The target is a bacterial RiboL-PSP-HEPN domain-containing protein, and the sequence used here may be a single domain of it. Its binding site is a mostly helical surface of aromatic and aliphatic side chains mixed with polar ones, together with a loop near the C terminus.

Target sequence: MDSSRIIYNGLVPFAVAMFEYFFSQAFQILIAYDKHALEKRETHKAKIDFTTALNVHRNKQSIESIIAESYTFQNLEQLNKAYKDWLNIDVRNILFKKKRIGQSIIFLENRISEIIQYRHGIVHHFAIDRSLTKEAYTHILDAISLAIEEFISYMENKYNIKIEKT

The starting design is a 70-residue minibinder that meets this site with two helices and neighbouring loop residues.

Starting sequence: MKKLLKGFYALKEILKKLAEAADSDSDNKEVKGKNGKKYSAEEILELARKAKKAYRNGEDPDEDIEDFLN

The predicted pose of the binder on its target:
């Protein structure tokens, strides 16, 4: 009976990792083309070890991935700092919108922050929530999906492009 | 960006199916992929780990994942 609740708790870190990875990868894609980011890299000061330099020289790692590694995408504050620093994009502001999830209306930015903190408790403190149902877990996935969709809509407008979802 | 979105939605679908498998009342519970085949929770979890790895590496999902989703 309650084993499904333990499983859902184990899936929350997986779902949050999807969110973090999306924004980390999207960041790397955007800073390769954004004019502000391209100018900023010309004066950017970074310390990299020789092995990393060899990987770049050998085309095994991109400059964009090195820049992304100087941030953590594990919390909204640092994620937003990366996007502000390099792209002049305020992701938290993009997410400051009301959305309906199930029967509830929530502020998406607040909900995403809450979900990331909830994952932190599970991973670092083994704070297992035995009340976490399949429905509640599904709502976590929906919030993450809505956040990515809001960001994509913003990007399409900012860069005057269309991004197909297929 | 298209590839990234495709990977995200593939993972989301796999994780939804895994939650359905975990909601089972019996040890023999299986969930149908979109291909109509039955998968255990353990098999779906492995598909999720593979999809996450491919997604992290910027690789296309392998045949197993495409079969599960189609």
């Amino acid at each position: 009976m309650d084993s499904s609740r333990i499983i859902y708790n184990g899936l929350v870190p997986f779902a949050v990792a999807m969110f973090e990875y999306f924004f980390s990868q999207a960041f790397q894609i955007l800073i390769a083309y954004d004019k502000h980011a391209l100018e900023k890299r010309e004066t950017h000061k970074a310390k990299i070890d020789f092995t990393t330099a060899l990987n770049v020289h050998r085309n095994k790692q991109s400059i964009e991935s090195i820049i992304a590694e100087s941030y953590t995408f594990q919390n909204l504050e640092q994620l937003n700092k990366a996007y502000k620093d390099w792209l002049n994009i305020d992701v938290r502001n993009i997410l400051f919108k009301k959305k309906r999830i199930g029967q509830s209306i929530i502020f998406l930015e607040n909900r995403i922050s809450e979900i990331i903190q909830y994952r932190h408790g599970i991973v670092h403190h083994f704070a297992i929530d035995r009340s976490l149902t399949k429905e509640a877990y599904t709502h976590i996935l929906d919030a993450i999906s809505l956040a990515i969709e809001e960001f994509i809509s913003y990007m399409e407008n900012k860069y005057n492009i269309k991004i197909e979802k297929t | 960006m298209k590839k990234l979105l495709k990977g995200f939605y593939a993972l989301k679908e796999i994780l939804k199916k895994l939650a359905e498998a975990a909601d089972s009342d019996s040890d023999n519970k299986e969930v149908k992929g979109k291909n109509g085949k039955k998968y255990s929770a353990e098999e779906i979890l492995e598909l999720a780990r593979k999809a996450k790895k491919a997604y992290r590496n910027g690789e296309d999902p392998d045949e197993d994942i495409e079969d599960f989703l189609n």

All structures and effects on binding described here are inferred by computation, and none has been observed experimentally. Each variant carries one binder mutation and is compared with the best design so far, from which it is made.

## Variant 1: Met1 to Glu

Changing Met1 to Glu makes the design rank far worse. The binder's N-terminal methionine lies against target Ala26, Ile29, Ile152, Met155 and Ile163. No reliable pose emerges with glutamate, whose charge is probably costly to bury in this nonpolar patch.

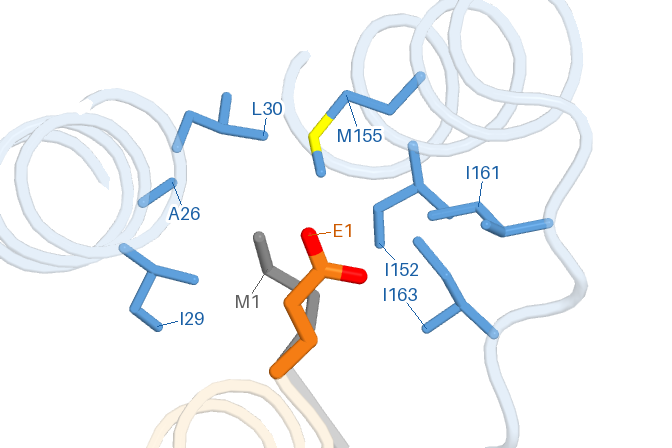
Met1 to Glu, with the old side chain in gray, the new one in orange and target residues, including Ala26, Ile29 and Met155, in blue. Each close-up shows one of several predicted models, with close polar atoms joined by dashes; the text counts only contacts that most of the models share.

## Variant 2: Leu15 to Arg

Leu15 to Arg is expected to hurt. From the binder's first helix, leucine touches target Phe14, Met18 and Leu141. The variant cannot be placed with confidence, but a long, charged side chain seems a poor match for these hydrophobic neighbours.

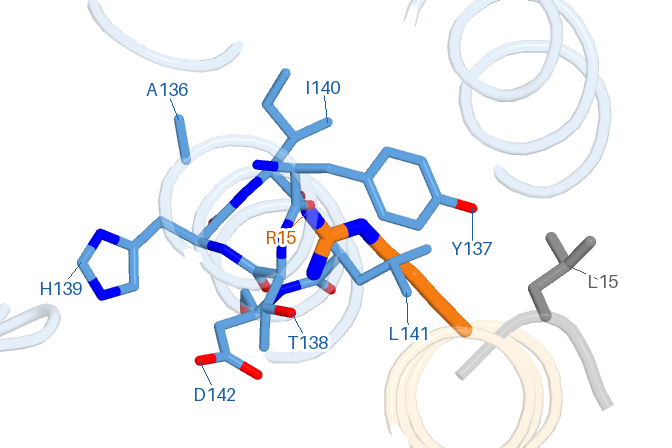
Leu15 to Arg, laid onto the earlier design's pose, near target Tyr137, Thr138 and Leu141.

## Variant 3: Phe8 to Asp

With Phe8 to Asp, predicted affinity falls sharply. The binder's ring sits among target Met18, Ile144, Ser145 and Ile148. Aspartate yields no dependable model of the complex, plausibly because it lacks the ring's shape and brings charge to a largely nonpolar site.

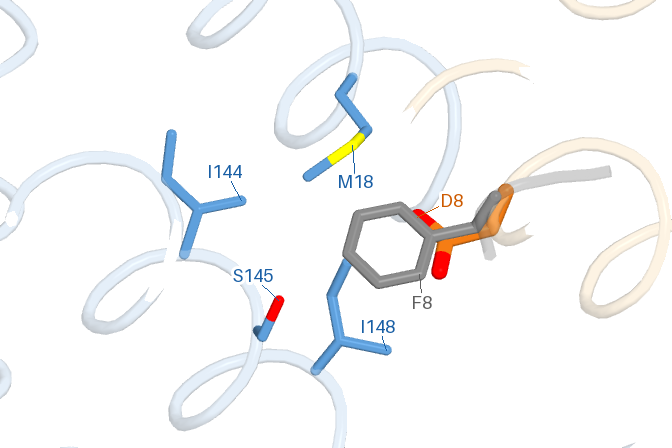
Phe8 to Asp, with target Met18, Ile144, Ser145 and Ile148.

## Variant 4: Ala54 to Asn

Ala54 to Asn comes out ahead in the prediction. This position in the binder's second helix makes no consistent contact with the target before or after, so the contacts do not explain the gain. Asn54 is carried forward.

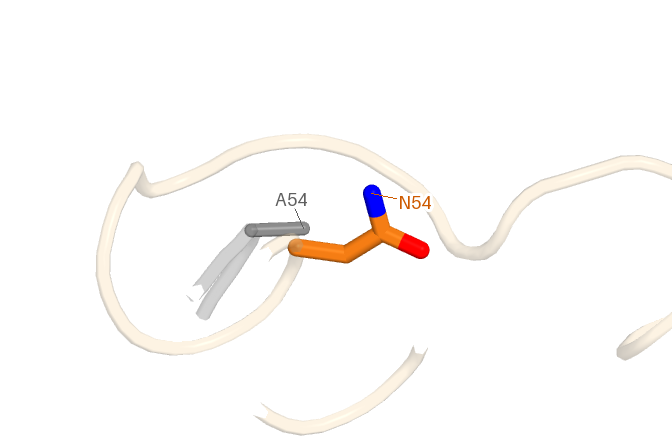
Ala54 to Asn, with no target residue close enough to be drawn.

## Variant 5: Leu4 to Pro

The Leu4 to Pro variant ranks better and becomes the best design so far, with Asn54 retained. Leucine contacts target Tyr21, Phe22, Gln25 and Ala26, whereas proline keeps Phe22 and Gln25 and adds Ile29. Binder Met1, Lys12 and Arg49 gain contacts with target Phe22, Met18 and Phe14, respectively, while others disappear, including the hydrogen bond from binder Tyr9 to target Glu149. Proline is often tolerated at the start of a helix, as here, and may help by adjusting how the first helix sits.

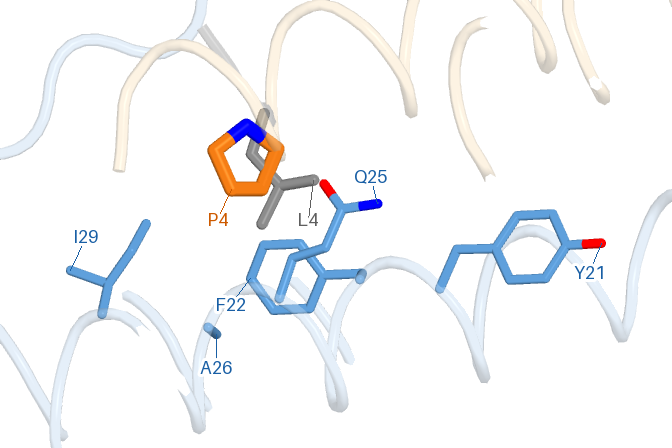
Leu4 to Pro, beside target Tyr21, Phe22, Gln25, Ala26 and Ile29.

## Variant 6: Arg56 to Lys

Arg56 to Lys leaves predicted affinity about the same and is not adopted. Both side chains reach from the binder's second helix to target Tyr21, suggesting that either long, basic residue can lie against this ring.

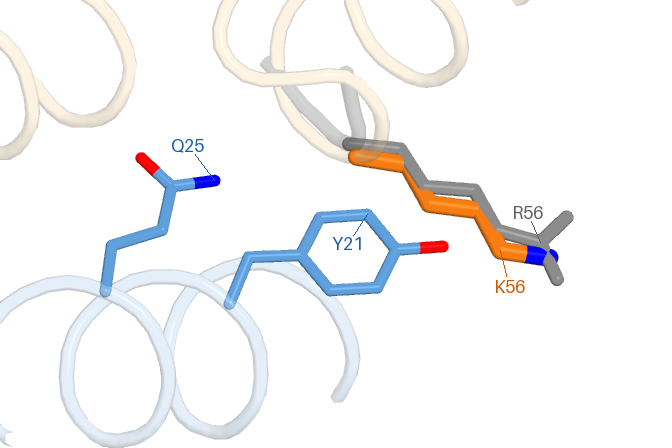
Arg56 to Lys, with target Tyr21 and Gln25.

## Variant 7: Leu5 to His

Leu5 to His is far inferior by the score. Early in the binder's first helix, leucine rests on target Phe22 and Ile152. The variant has no trustworthy pose, and the polar imidazole is presumably a poor partner for these two hydrophobic side chains.

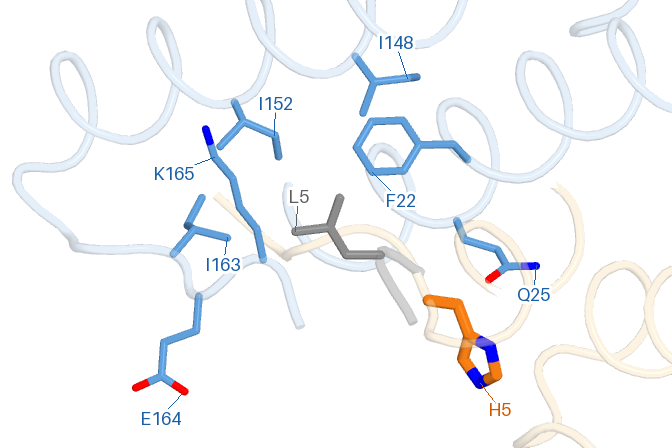
Leu5 to His, laid onto the earlier design's pose, near target Phe22, Ile148 and Ile152.

## Variant 8: Met1 to Arg

Mutating Met1 to Arg puts the design well behind in the prediction. Methionine now touches target Phe22, Ala26, Leu30, Met155 and Ile163, while arginine finds no lasting partner. Gains elsewhere, including a salt bridge from binder Lys3 to target Glu164, do not compensate. Taken with the glutamate result, this suggests that the patch favors a nonpolar residue over either charge.

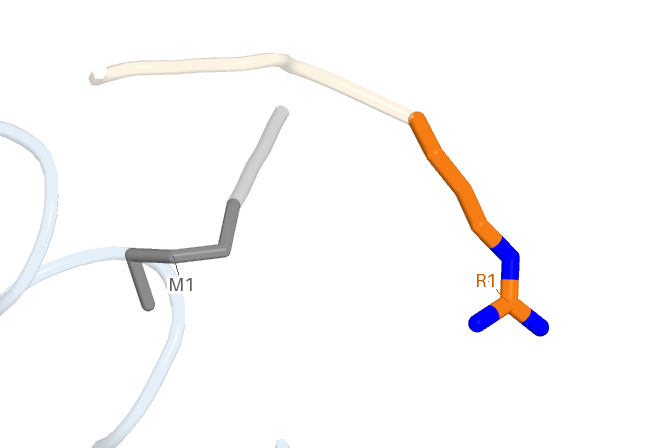
Met1 to Arg, with the old binder laid onto the new pose and no target residue near enough to draw.

## Variant 9: Tyr9 to Asp

Tyr9 to Asp is expected to hurt greatly. In the best design so far, this first-helix tyrosine leans on target Lys165. Although aspartate could in principle pair with lysine, the variant's placement is uncertain. The reach and broad surface of the ring may matter more than a complementary charge.

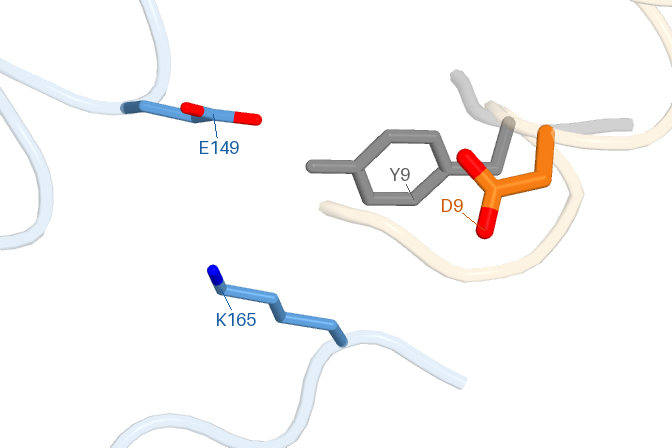
Tyr9 to Asp, with target Glu149 and Lys165.

## Variant 10: Leu11 to Val

Shortening binder Leu11 to Val lowers predicted affinity steeply. Valine keeps the contact with target Met18 and adds target Phe14, while binder Arg49 loses its hold on that ring. Other contacts form elsewhere, so the contacts do not readily explain the drop. Valine's weaker preference for helices may contribute.

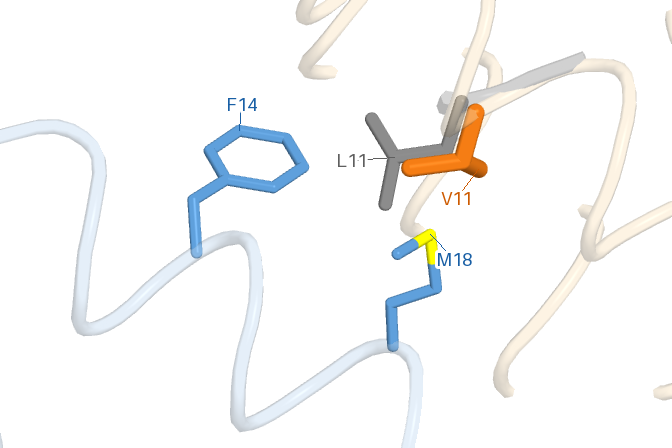
Binder Leu11 to Val, next to target Phe14 and Met18.

## Variant 11: Asp25 to Ser

Asp25 to Ser ranks about level with the best design so far and is not kept. Neither residue at this binder loop position engages the target persistently, which is consistent with the neutral result.

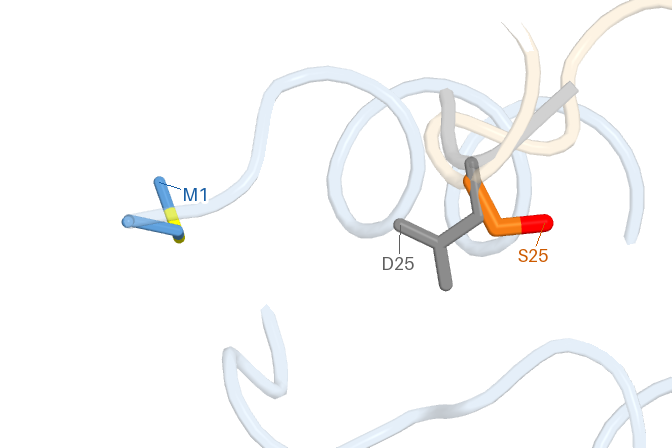
Asp25 to Ser, with the target's Met1.

## Variant 12: Tyr55 to Arg

The Tyr55 to Arg variant ranks much worse. From the binder's second helix, tyrosine contacts target Met18, Tyr21, Phe22 and Gln25, hydrogen bonding to the Phe22 backbone and, through its own backbone, to Gln25. Arginine instead touches target Ala17 and forms a salt bridge with Glu20, close to the like charge of target Arg119. The pose shifts, and binder Arg49 and Lys52 leave target Phe14. The tyrosine therefore appears to hold this helix in place.

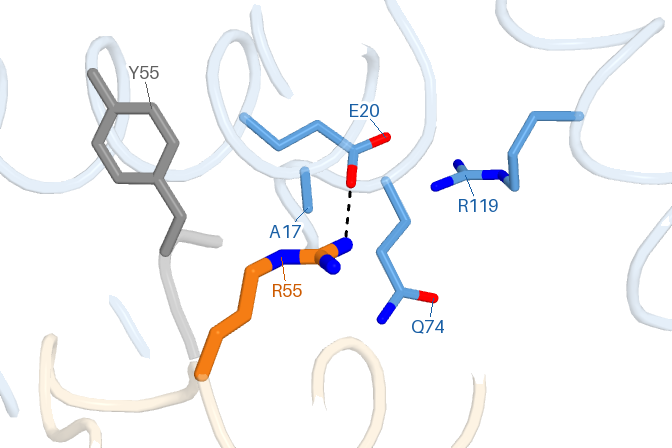
Tyr55 to Arg, with the old binder laid onto the new pose, near target Ala17, Glu20, Gln74 and Arg119.

## Variant 13: Phe8 to Met

Phe8 to Met comes out far behind in the prediction. Methionine retains target Met18 and Ile148 but misses Ile144 and Ser145. Hydrophobicity alone seems insufficient here, as a flexible chain does not fill the space the way the flat ring does.

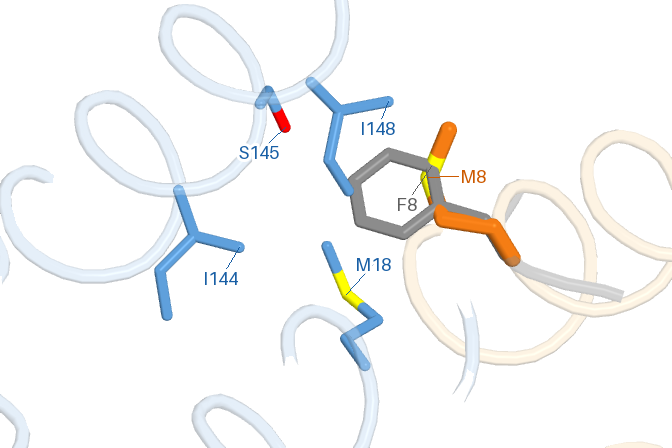
Phe8 to Met, among target Met18, Ile144, Ser145 and Ile148.

## Variant 14: Ala19 to Val

On changing Ala19 to Val, predicted affinity rises. Late in the binder's first helix, valine preserves the backbone hydrogen bond to target Tyr8 and the packing against Tyr8 and Tyr137, and it also reaches target Lys134. Its extra methyl groups probably fill space that alanine leaves open. Binder Leu45 and Lys52 gain contacts with target Phe14 and Ala17, respectively, while binder Met1 loses target Phe22. Val19 joins Pro4 and Asn54 in the best design so far.

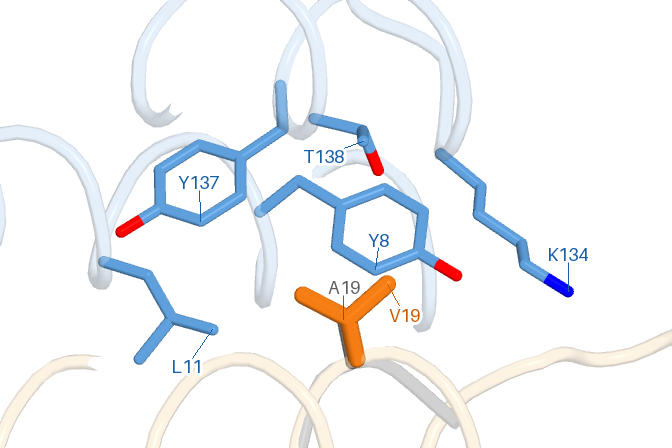
Ala19 to Val, with target residues including Tyr8, Lys134 and Tyr137.

## Variant 15: Leu45 to Ile

Leu45 to Ile is inferior by the score. Leucine in the binder's second helix touches target Phe14, but isoleucine makes no sustained contact with the target. Branching closer to the backbone may draw the side chain away from the ring.

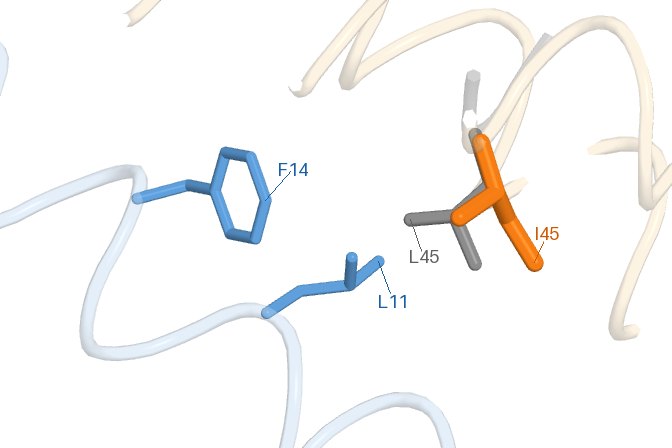
Leu45 to Ile, near target Leu11 and Phe14.

## Variant 16: Phe8 to Trp

Enlarging Phe8 to Trp is expected to hurt substantially. Tryptophan keeps target Met18, Ser145 and Ile148 but loses Ile144. Binder Lys12 also parts from target Met18, and the backbone hydrogen bond between binder Val19 and target Tyr8 disappears. Alongside the aspartate and methionine results, this points to a site matched to phenylalanine in size and shape.

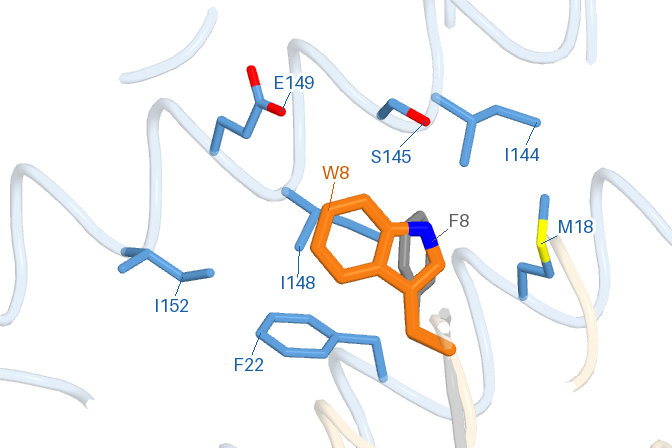
Phe8 to Trp, with target residues including Met18, Ile144, Ser145 and Ile148.

## Variant 17: Gly7 to Gln

Gly7 to Gln ranks far worse. Neither residue at this first-helix position contacts the target steadily. Elsewhere, binder Leu45 and Lys52 lose target Phe14 and Ala17, respectively, while binder Met1, Leu5 and Tyr9 gain contacts. An indirect effect on how the helices sit is possible, but the cause is unclear.

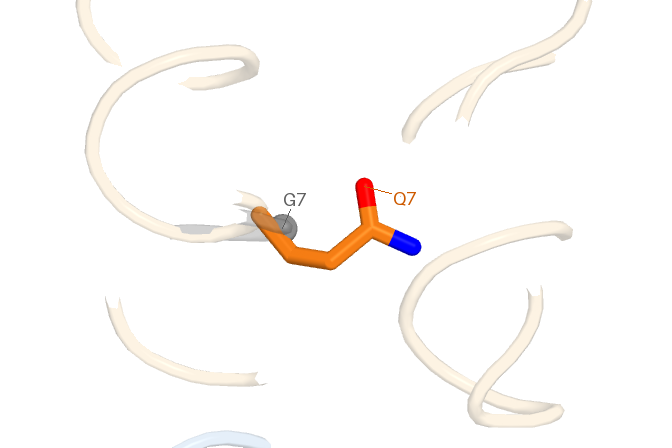
Gly7 to Gln, with no target residue within drawing range.

## Variant 18: Arg56 to Lys

Retested with Val19 present, Arg56 to Lys again makes little difference to the ranking. Lysine preserves the contact with target Tyr21, and the best design so far keeps its arginine.

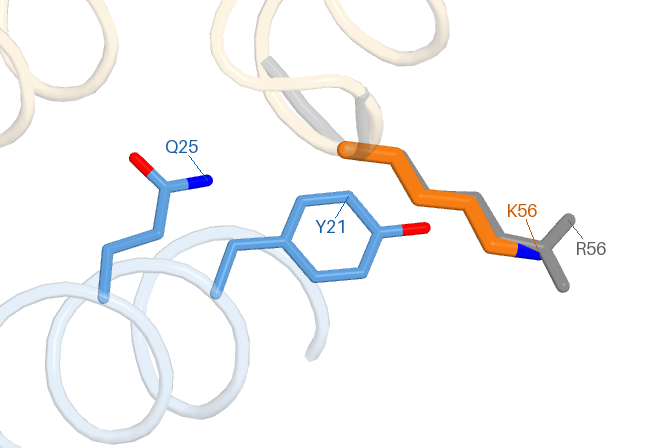
Arg56 to Lys, beside target Tyr21 and Gln25.

## Final design and target preferences

The best design overall combines Leu4 to Pro, Ala19 to Val and Ala54 to Asn. It ranks far better than the starting design, and its interface is predicted with confidence.

Final sequence: MKKPLKGFYALKEILKKLVEAADSDSDNKEVKGKNGKKYSAEEILELARKAKKNYRNGEDPDEDIEDFLN

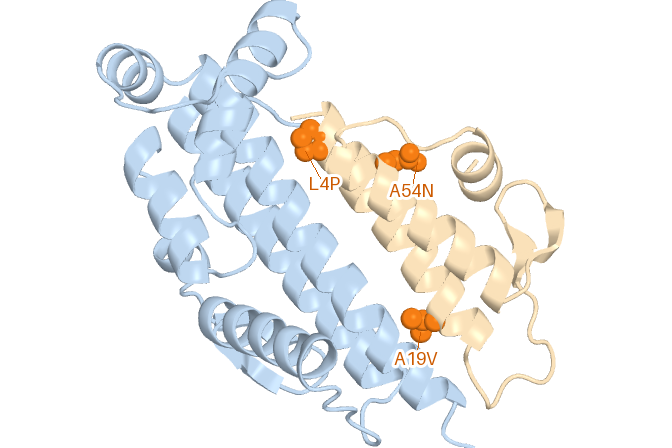
The whole final complex, with the target in pale blue, the binder in pale orange and side chains that differ from the start as orange spheres.

The predictions favor a closely fitted nonpolar face along the binder's N terminus and first helix. Binder Met1 covers the patch around target Ala26 and Met155, binder Leu5 meets target Phe22 and Ile152, binder Phe8 fits among target Met18, Ile144 and Ile148, and binder Leu15 lies on target Phe14 and Leu141. Proline is preferred to leucine at binder position 4, tyrosine to aspartate at 9, and valine to alanine at 19. The model also has a hydrogen bond from binder Lys12 to target Ser145 and a salt bridge from binder Asp23 to target Lys134, neither tested by mutation.

On the binder's second helix, the predictions favor tyrosine at position 55 against target Tyr21 and Phe22, leucine at 45 against target Phe14, and either arginine or lysine at 56. Binder Asn54 and Gly7 are also preferred, although neither has a steady target partner.

The changes predicted to be worth avoiding are charged or polar replacements at binder positions 1, 5, 8, 9, 15 and 55, along with several that look conservative: methionine or tryptophan at 8, valine at 11 and isoleucine at 45. In these models, the target favors hydrophobic side chains whose size and branching suit each part of its surface.